A binder for this site has two kinds of chemistry to satisfy at once: the edge of a β-strand, whose backbone offers hydrogen bonds, and a neighbouring helical surface where hydrophobic side chains mingle with polar ones. The target is the BolA/IbaG family iron-sulfur metabolism protein from Buchnera aphidicola, and the binder is a 94-residue minibinder. All structures and binding effects described here are computed predictions rather than measurements.

Target sequence: MNIDTLKLHLQKHVQLKELYLTGDKNYIHIIAVGEIFNHLTNLERQKIIYQPLTCYIIKKKIHAITIDTFTPEEWYKSKKNKKNDTTNI

Starting binder: MKEEIKKLSKDTLKAIVSDDNGNVLAEKEFKVSYLGDIKAEELEKMEIKPLEVEFAPEYGVVAFPFEVIDKNGKKVKSVVLPIFESDNVSFKFQ

Co-folded model of the target and the binder:
């Protein structure tokens, strides 16, 4: 499975501000950031991400997909809470 | 339609989709490790909340979404588990 191909496919079908994919052929972790998620339930947010991927899921027999969706505001707050390190690299 | 996830052991779960009569339409055993970095011990203190499944019979798959909720009611993970026809002897194409 080529992760970059899956990322490009998803970007083509869903208007996202940021998209991060990691994983292997058995399971994939998706972090999607976009205004499209405003005012949507978690189920609606998940469907937006996995529905375009159905053909890839079947063809590659992916075992599981973890989907974390954020509005840009939610993502900013999530990054702020995780970044307590004052070290500059 | 009824969606549920049962704990079979400390590291194995089972997703089950049933109709209103109790007939199993799709099911799949899966490892806790499919949830990423959640340990089996941590998962025992959490709620697994199934969401509405989506049937894609033209592809021979059921998409089984669920959430993992911590003891404080916070969603810590959202997962889509595909259940393929090959995973389930009772699953039928329409």
């Amino acid at each position: 499975m080529n992760i970059d191909t899956l990322k490009l496919h998803l970007q083509k079908h869903v208007q996202l501000k940021e998209l991060y994919l990691t994983g292997d052929k058995n399971y994939i972790h998706i972090i999607a950031v976009g205004e499209i998620f405003n005012h949507l339930t978690n189920l609606e947010r998940q469907k937006i991400i996995y529905q375009p991927l159905t053909c890839y899921i079947i063809k590659k027999k992916i075992h599981a997909i973890t989907i974390d969706t954020f509005t840009p505001e939610e993502w900013y707050k999530s990054k702020k809470n995780k970044k307590n390190d004052t070290t500059n690299i | 339609m009824k969606e549920e996830i049962k704990k079979l052991s400390k590291d194995t779960l089972k997703a089950i989709v049933s109709d209103d009569n109790g007939n199993v339409l799709a099911e799949k055993e899966f490892k806790v490790s499919y949830l990423g970095d959640i340990k089996a011990e941590e998962l025992e203190k959490m709620e697994i909340k199934p969401l509405e499944v989506e049937f894609a019979p033209e592809y021979g798959v059921v998409a089984f979404p669920f959430e993992v909720i911590d003891k404080n009611g916070k969603k810590v993970k959202s997962v889509v588990l595909p259940i393929f026809e090959s995973d389930n002897v009772s699953f039928k194409f329409q």

In the starting model, binder strand 7 runs along the target's strand edge, with S78 and V80 making backbone hydrogen bonds to target I67 and I65, respectively. Binder strands 5 and 6 face the helices around target Y50. Each candidate carries one or two swaps and is compared with the parent, the best design so far. Residues belong to the binder unless marked as the target's.

The first candidate, E54D, shortens a strand 5 glutamate that hydrogen-bonds to target Y50 and Q51 and rests against the latter. It ranks higher and becomes the parent. Aspartate keeps both bonds and shifts its packing to target Y50. The shorter chain may hold the same polar partners at a smaller cost in flexibility.

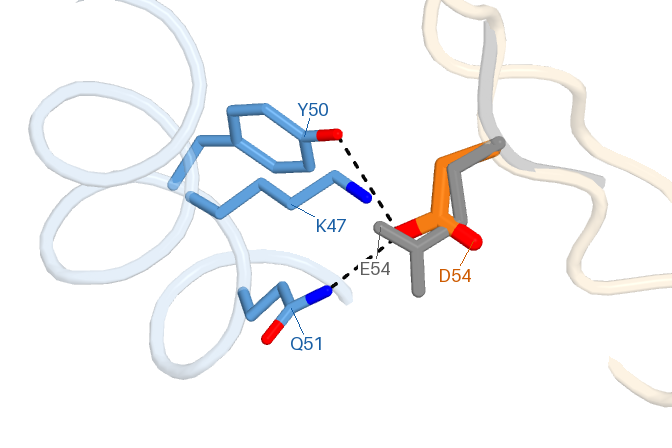
E54D beside target K47, Y50 and Q51, with the old side chain gray, the new one orange and target residues blue. Dashes in these pictures mark polar contacts in a single prediction; the text goes by what most predictions agree on, which may be fewer bonds.

F66V/S78I changes a strand 6 phenylalanine that grazes target Q46 and the strand 7 serine that lies against that residue and hydrogen-bonds to target N42. Predicted affinity falls sharply. The complex cannot be modelled with confidence, so the cause is uncertain: isoleucine may crowd a polar site, or losing the ring may weaken the binder's fold.

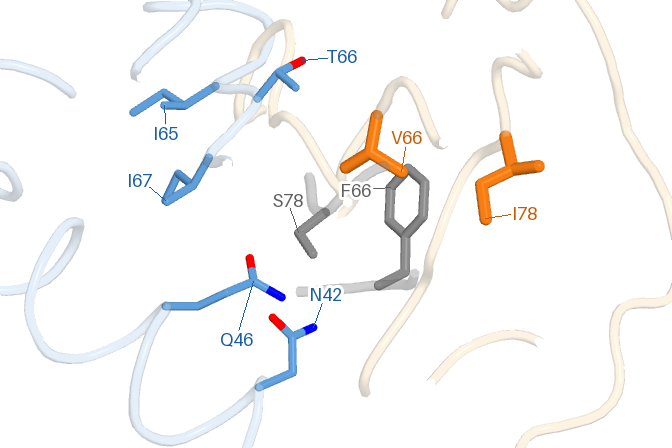
F66V/S78I laid onto the parent's pose, with target N42, Q46, I65, T66 and I67.

In A56Q/K74E, neither original residue, on strand 5 and in a loop respectively, has a lasting target contact. The pair outperforms the parent in silico, and both swaps carry forward. Q56 gains a hydrogen bond to target T54, while E74 remains unengaged. The bond is a plausible contributor, though its effect cannot be separated from the charge reversal.

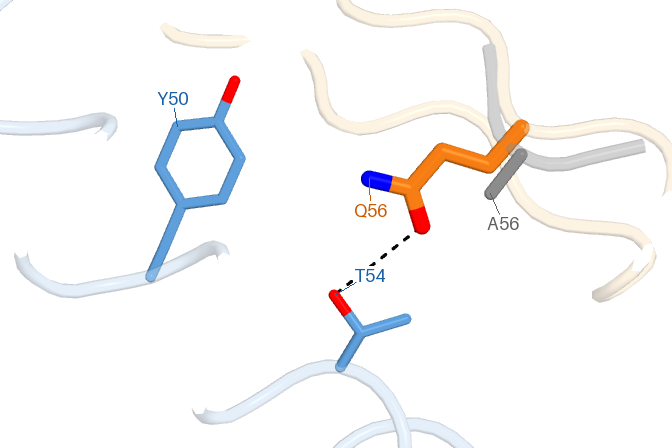
A56Q with target Y50 and T54.

L35Y/S78Q replaces a loop leucine that brushes target Y27, along with the serine bonded to target N42. This candidate is predicted to bind far worse. Q78 keeps the backbone pairing but moves its side-chain bond to target Q46. Y35 finds no steady partner, and neighbouring Y34 loses its bond to target H63 and its contact with target A64. Either disturbance could be responsible.

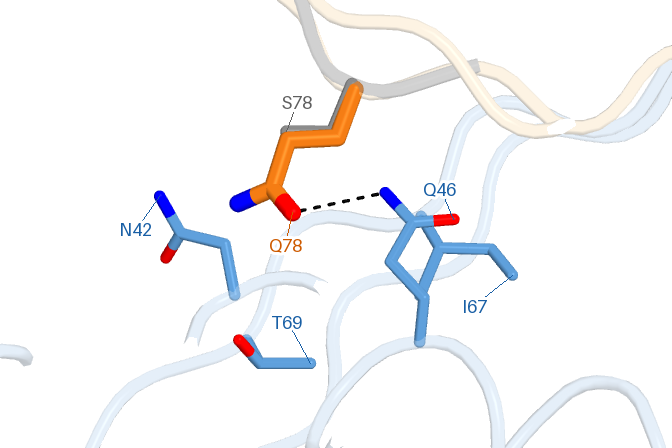
S78Q with target N42, Q46, I67 and T69.

E67A/V80W removes a strand 6 glutamate bonded to target N42 and enlarges the valine resting on target Y50. It ranks lower. Tryptophan reaches target I57 and I65 as well, but alanine offers no replacement bond and L51 leaves target L43. The added bulk may shift the binder enough to cost contacts elsewhere.

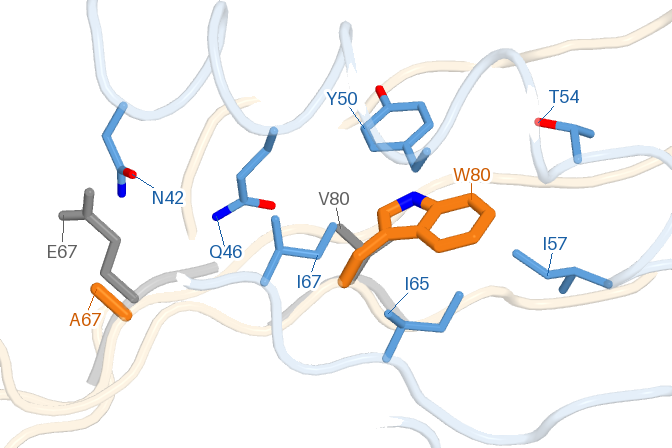
E67A/V80W with target N42, Q46, Y50, I57 and I65.

Y34W/A63Q alters the loop tyrosine that bonds to target H63 and contacts target A64, plus a strand 6 alanine against target Y50. Predicted affinity rises, making this the new parent. W34 lies against target Y27 and H63 and now bonds to the former; Q63 stays on target Y50, while K75 loses its bond to target N42. Either larger side chain may cover the surface better.

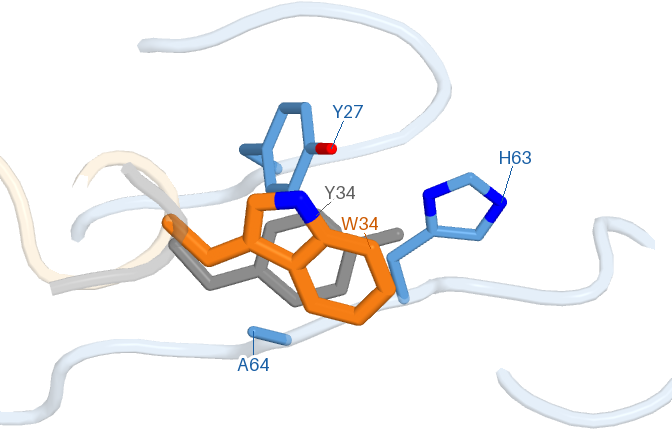
Y34W with target Y27, H63 and A64.

D54E/Q63F revisits two residues lying against target Y50, of which the aspartate also bonds to target Y50 and Q51. The ranking is essentially unchanged, and the parent stays. F63 spreads across target Y50, T54 and I57, whereas E54 keeps its bonds but loses its packing. Since glutamate ranks below aspartate in the earlier comparison, a gain from the ring may be cancelled here.

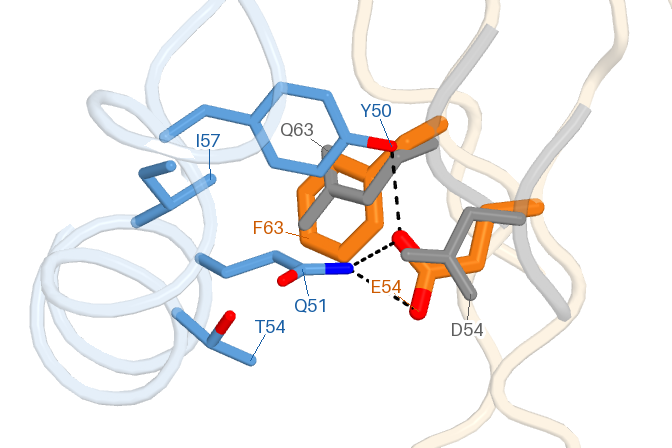
D54E/Q63F with target Y50, Q51, T54 and I57.

V79F/D87E involves two marginal contacts: a strand 7 valine skimming target Q46 and the strand edge, and a loop aspartate just reaching target K61. The candidate underperforms in silico. F79 settles against target A64 and T66, E87 has no steady partner, and K28 loses a bond to the backbone of target H63. The new packing apparently fails to repay those losses.

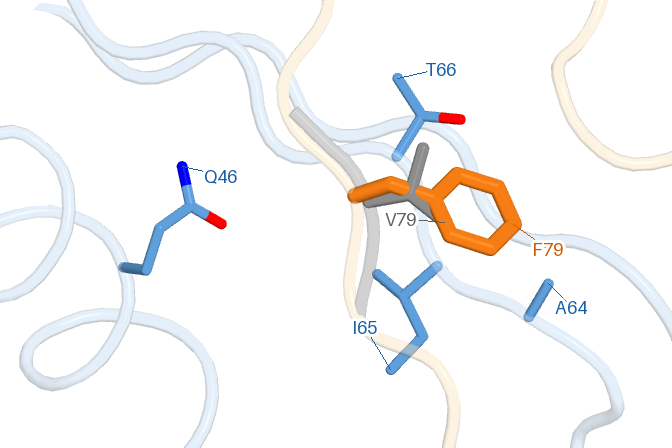
V79F with target Q46, A64, I65 and T66.

K28R/F84Y exchanges that strand 3 lysine, bonded to the target H63 backbone, and a strand 7 phenylalanine covering target I57, I58 and K61. Predicted affinity holds level, so neither swap is kept. Arginine preserves the bond, and the tyrosine adds bonds to the backbone of target I57 and I62. These may only repay the cost of taking its hydroxyl out of water.

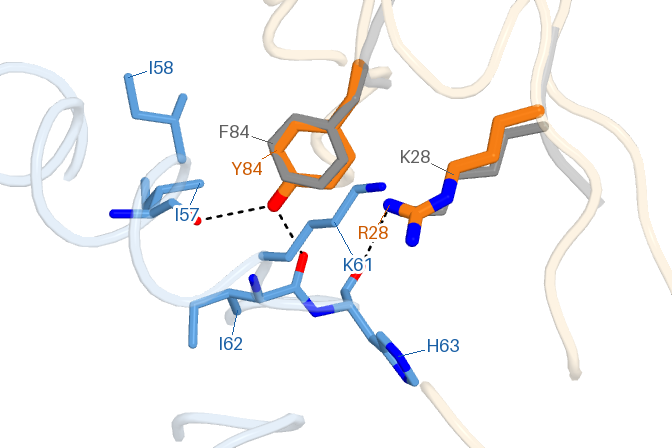
K28R/F84Y with target I57, I58, K61, I62 and H63.

E52Q/V80K neutralizes a loop glutamate at the fringe of target L43 and puts lysine where valine meets target Y50 and I67. The pair is predicted to destabilize the complex severely. No reliable binding geometry emerges, but burying a charge among hydrophobic side chains is a likely difficulty.

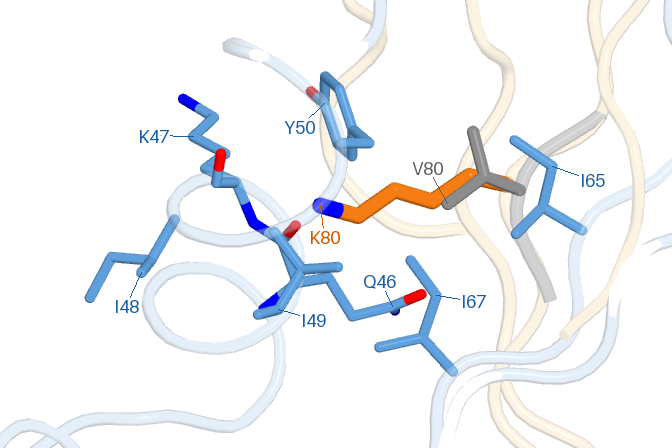
V80K laid onto the parent's pose, with target residues including Q46, Y50, I65 and I67.

W34D/D54E replaces the tryptophan against target Y27 and H63 and lengthens the aspartate bonded to target Y50 and Q51. It ranks alongside the parent, which is retained. D34 still bonds to and contacts target Y27, and E54 again keeps its bonds without the packing. A large ring at position 34 therefore seems dispensable.

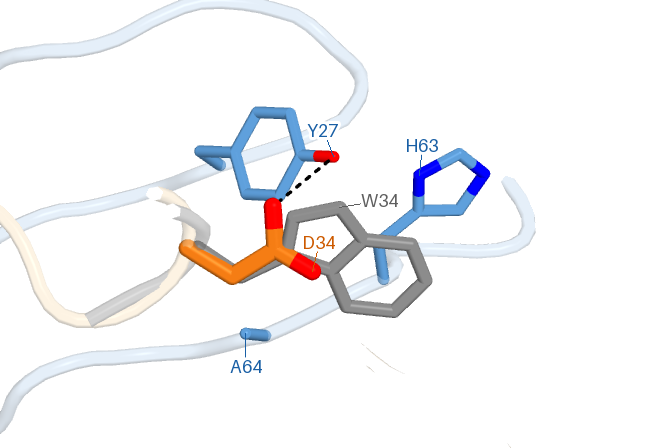
W34D with target Y27, H63 and A64.

S90V changes a loop serine with no persistent target contact. It is predicted to bind about equally well and is set aside. Valine is similarly unengaged, and although K28 loses its bond to the target H63 backbone, that bond appears to matter little.

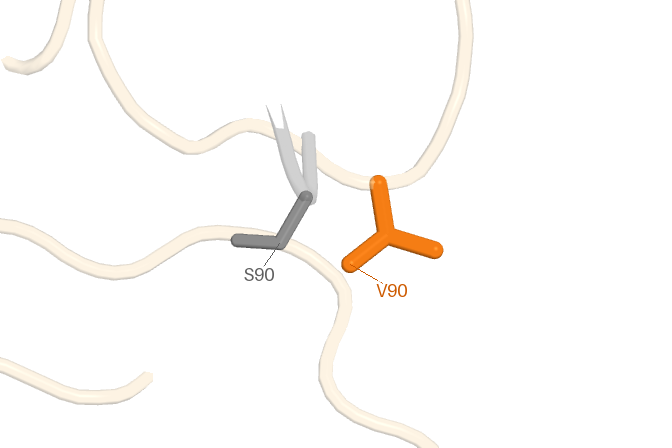
S90V, with no target residue close enough to draw.

V53A trims another loop residue that lacks a regular partner on the target. Predicted affinity hardly moves, and the parent stands. Alanine makes no steady contact either, and K75 regains its bond to target N42 without evident benefit.

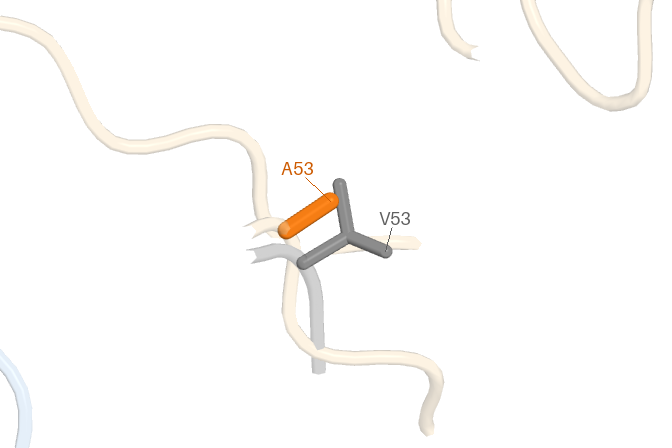
V53A, with no target residue near enough to show.

V80Y, on its own, replaces the valine against target Y50 and I67. It ranks far lower. Tyrosine retains the backbone pairing and reaches target I57 and I65, but D54 loses its packing and its bonds to target Y50 and Q51. As with tryptophan, a large ring here seems to gain local contact by displacing other parts of the interface.

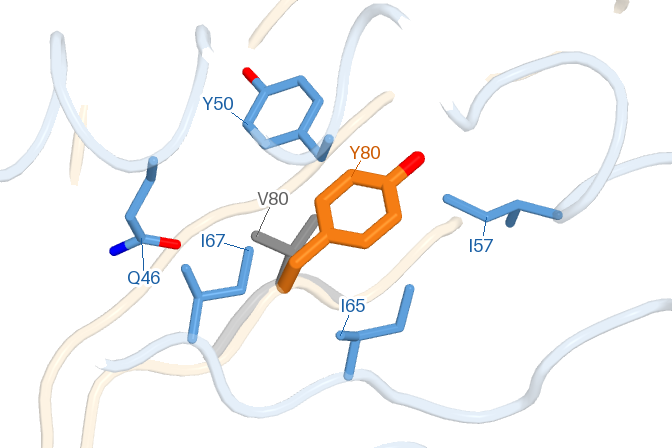
V80Y with target Q46, Y50, I57, I65 and I67.

Q56L/Q63H replaces two glutamines, the first bonded to target T54 and the second resting on target Y50. The candidate is predicted to bind better and takes over as parent. Binder H63 spans target Y50, T54 and I57 and now supplies the bond to the threonine, which L56 only grazes. A ring that both packs and bonds plausibly suits this mixed surface, even though D54 loses its bond to target Y50 and K28 its bond to the target backbone. Neither swap is tested alone.

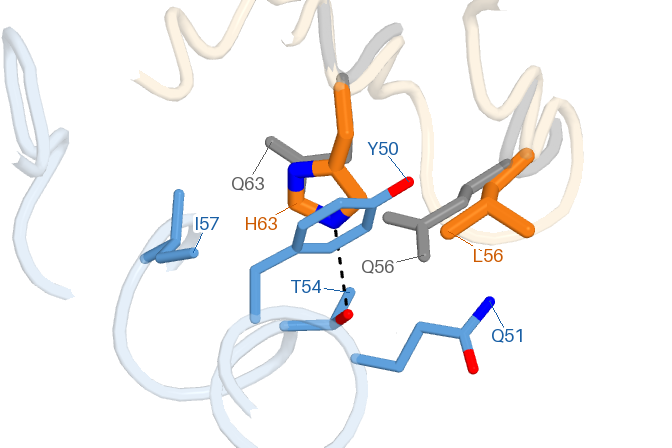
Q56L/Q63H with target Y50, Q51, T54 and I57.

L51E/K75M changes two loop residues, the leucine against target L43 and the lysine against target N42. Predicted affinity falls steeply. There is no trustworthy model of the complex to inspect, but a carboxylate would be a poor partner for the target's leucine.

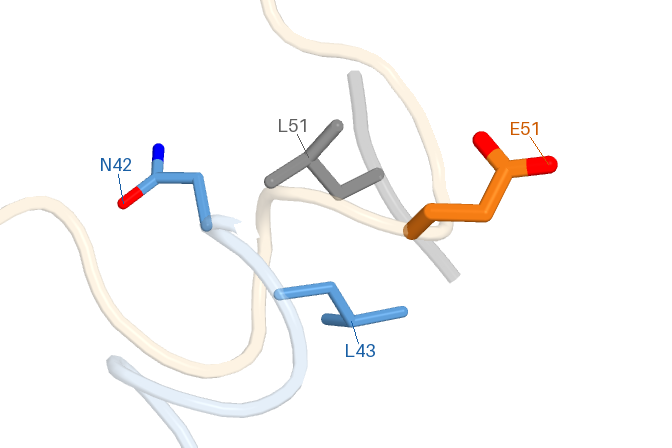
L51E laid onto the parent's pose, with target N42 and L43.

S78E alone replaces the serine bonded to target N42. It underperforms by a wide margin in silico. Like glutamine before it, glutamate keeps the backbone pairing, presses against target N42 and Q46, and transfers its bond to the latter. Taken with the isoleucine and glutamine candidates, this suggests a site suited to a small polar side chain.

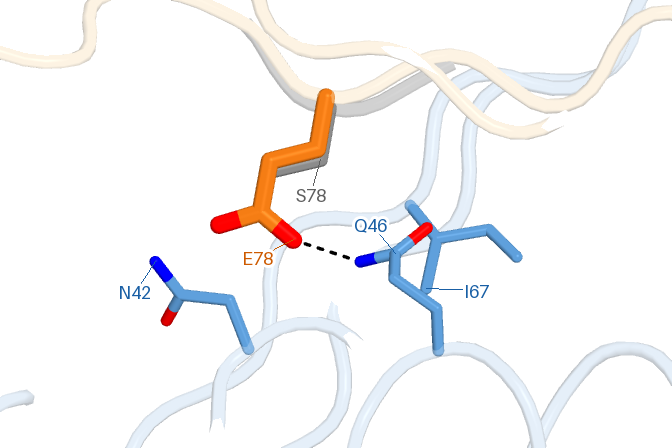
S78E with target N42, Q46 and I67.

W34Y/H63A restores two starting residues, removing the tryptophan bonded to target Y27 and the histidine spanning target Y50, T54 and I57. The result ranks far below the parent. Y34 recovers its bond to target H63, but A63 reaches only target Y50. Given the apparent tolerance at position 34, losing the histidine is the likelier cause.

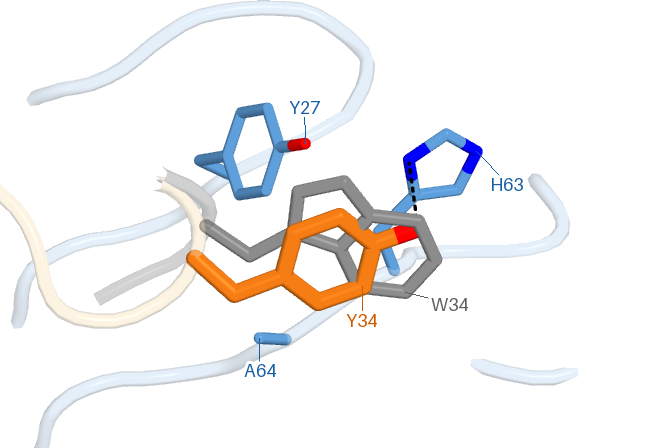
W34Y with target Y27, H63 and A64.

P65V/V80Y changes a strand 6 proline against target L43 together with the valine on target Y50. It is predicted to destabilize the complex strongly. V65 extends to target Q46 and Y50, and E52 gains a salt bridge to target K47. However, Y80 again reaches target I57, binder H63 loses contact with that residue, and D54 loses its packing and its bond to target Q51. Crowding by tyrosine probably outweighs the gains.

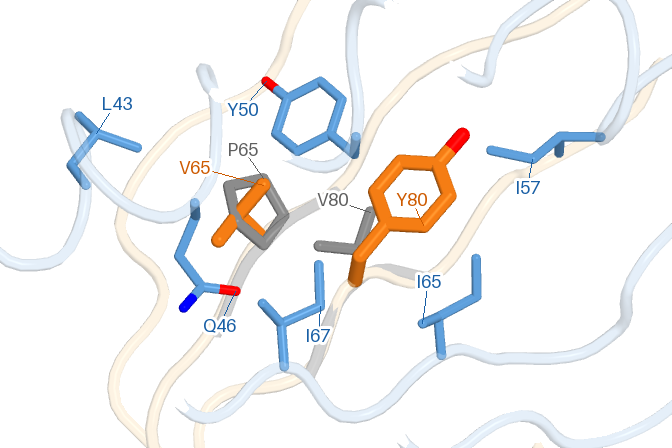
P65V/V80Y with target L43, Q46, Y50, I57, I65 and I67.

The best design overall is thus the parent established by Q56L/Q63H, which differs from the start by Y34W/E54D/A56L/A63H/K74E. It ranks far higher than the starting binder, and its interface is modelled with confidence.

Final binder: MKEEIKKLSKDTLKAIVSDDNGNVLAEKEFKVSWLGDIKAEELEKMEIKPLEVDFLPEYGVVHFPFEVIDKNGEKVKSVVLPIFESDNVSFKFQ

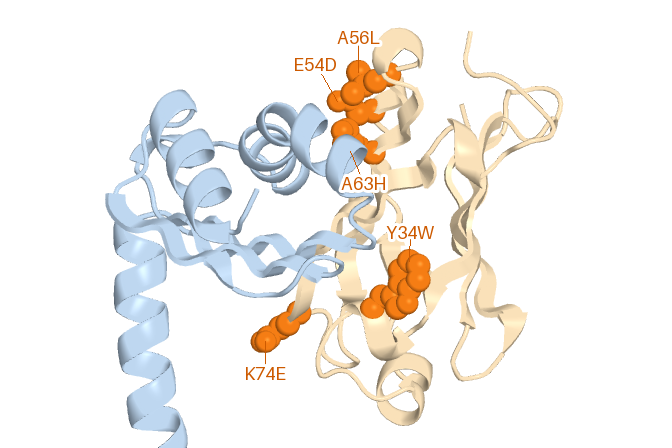
The final complex, with the target pale blue, the binder pale orange and side chains that differ from the start as orange spheres.

The predictions favor a binder that pairs its backbone with target I65 and I67 while keeping the side chains there small: serine at 78 to bond to target N42, and valine at 80 against target Y50. Over the helical surface, they favor a short acid at 54 for target Y50 and Q51 and, on the evidence of paired swaps, a hydrogen-bonding ring at 63 across target Y50, T54 and I57. Hydrophobic contacts flank this centre, with L51 and P65 on target L43 and V61, P82 and F84 over the patch formed by target I57 and I58. E67 also bonds to target N42, and position 34 accepts quite different partners for target Y27.

The changes to avoid are longer side chains at 78, aromatic bulk at 80 and probably charge at 51 or 80. In these models, extra contacts are seldom worth having if they crowd the strand pairing or unsettle the residues around target Y50.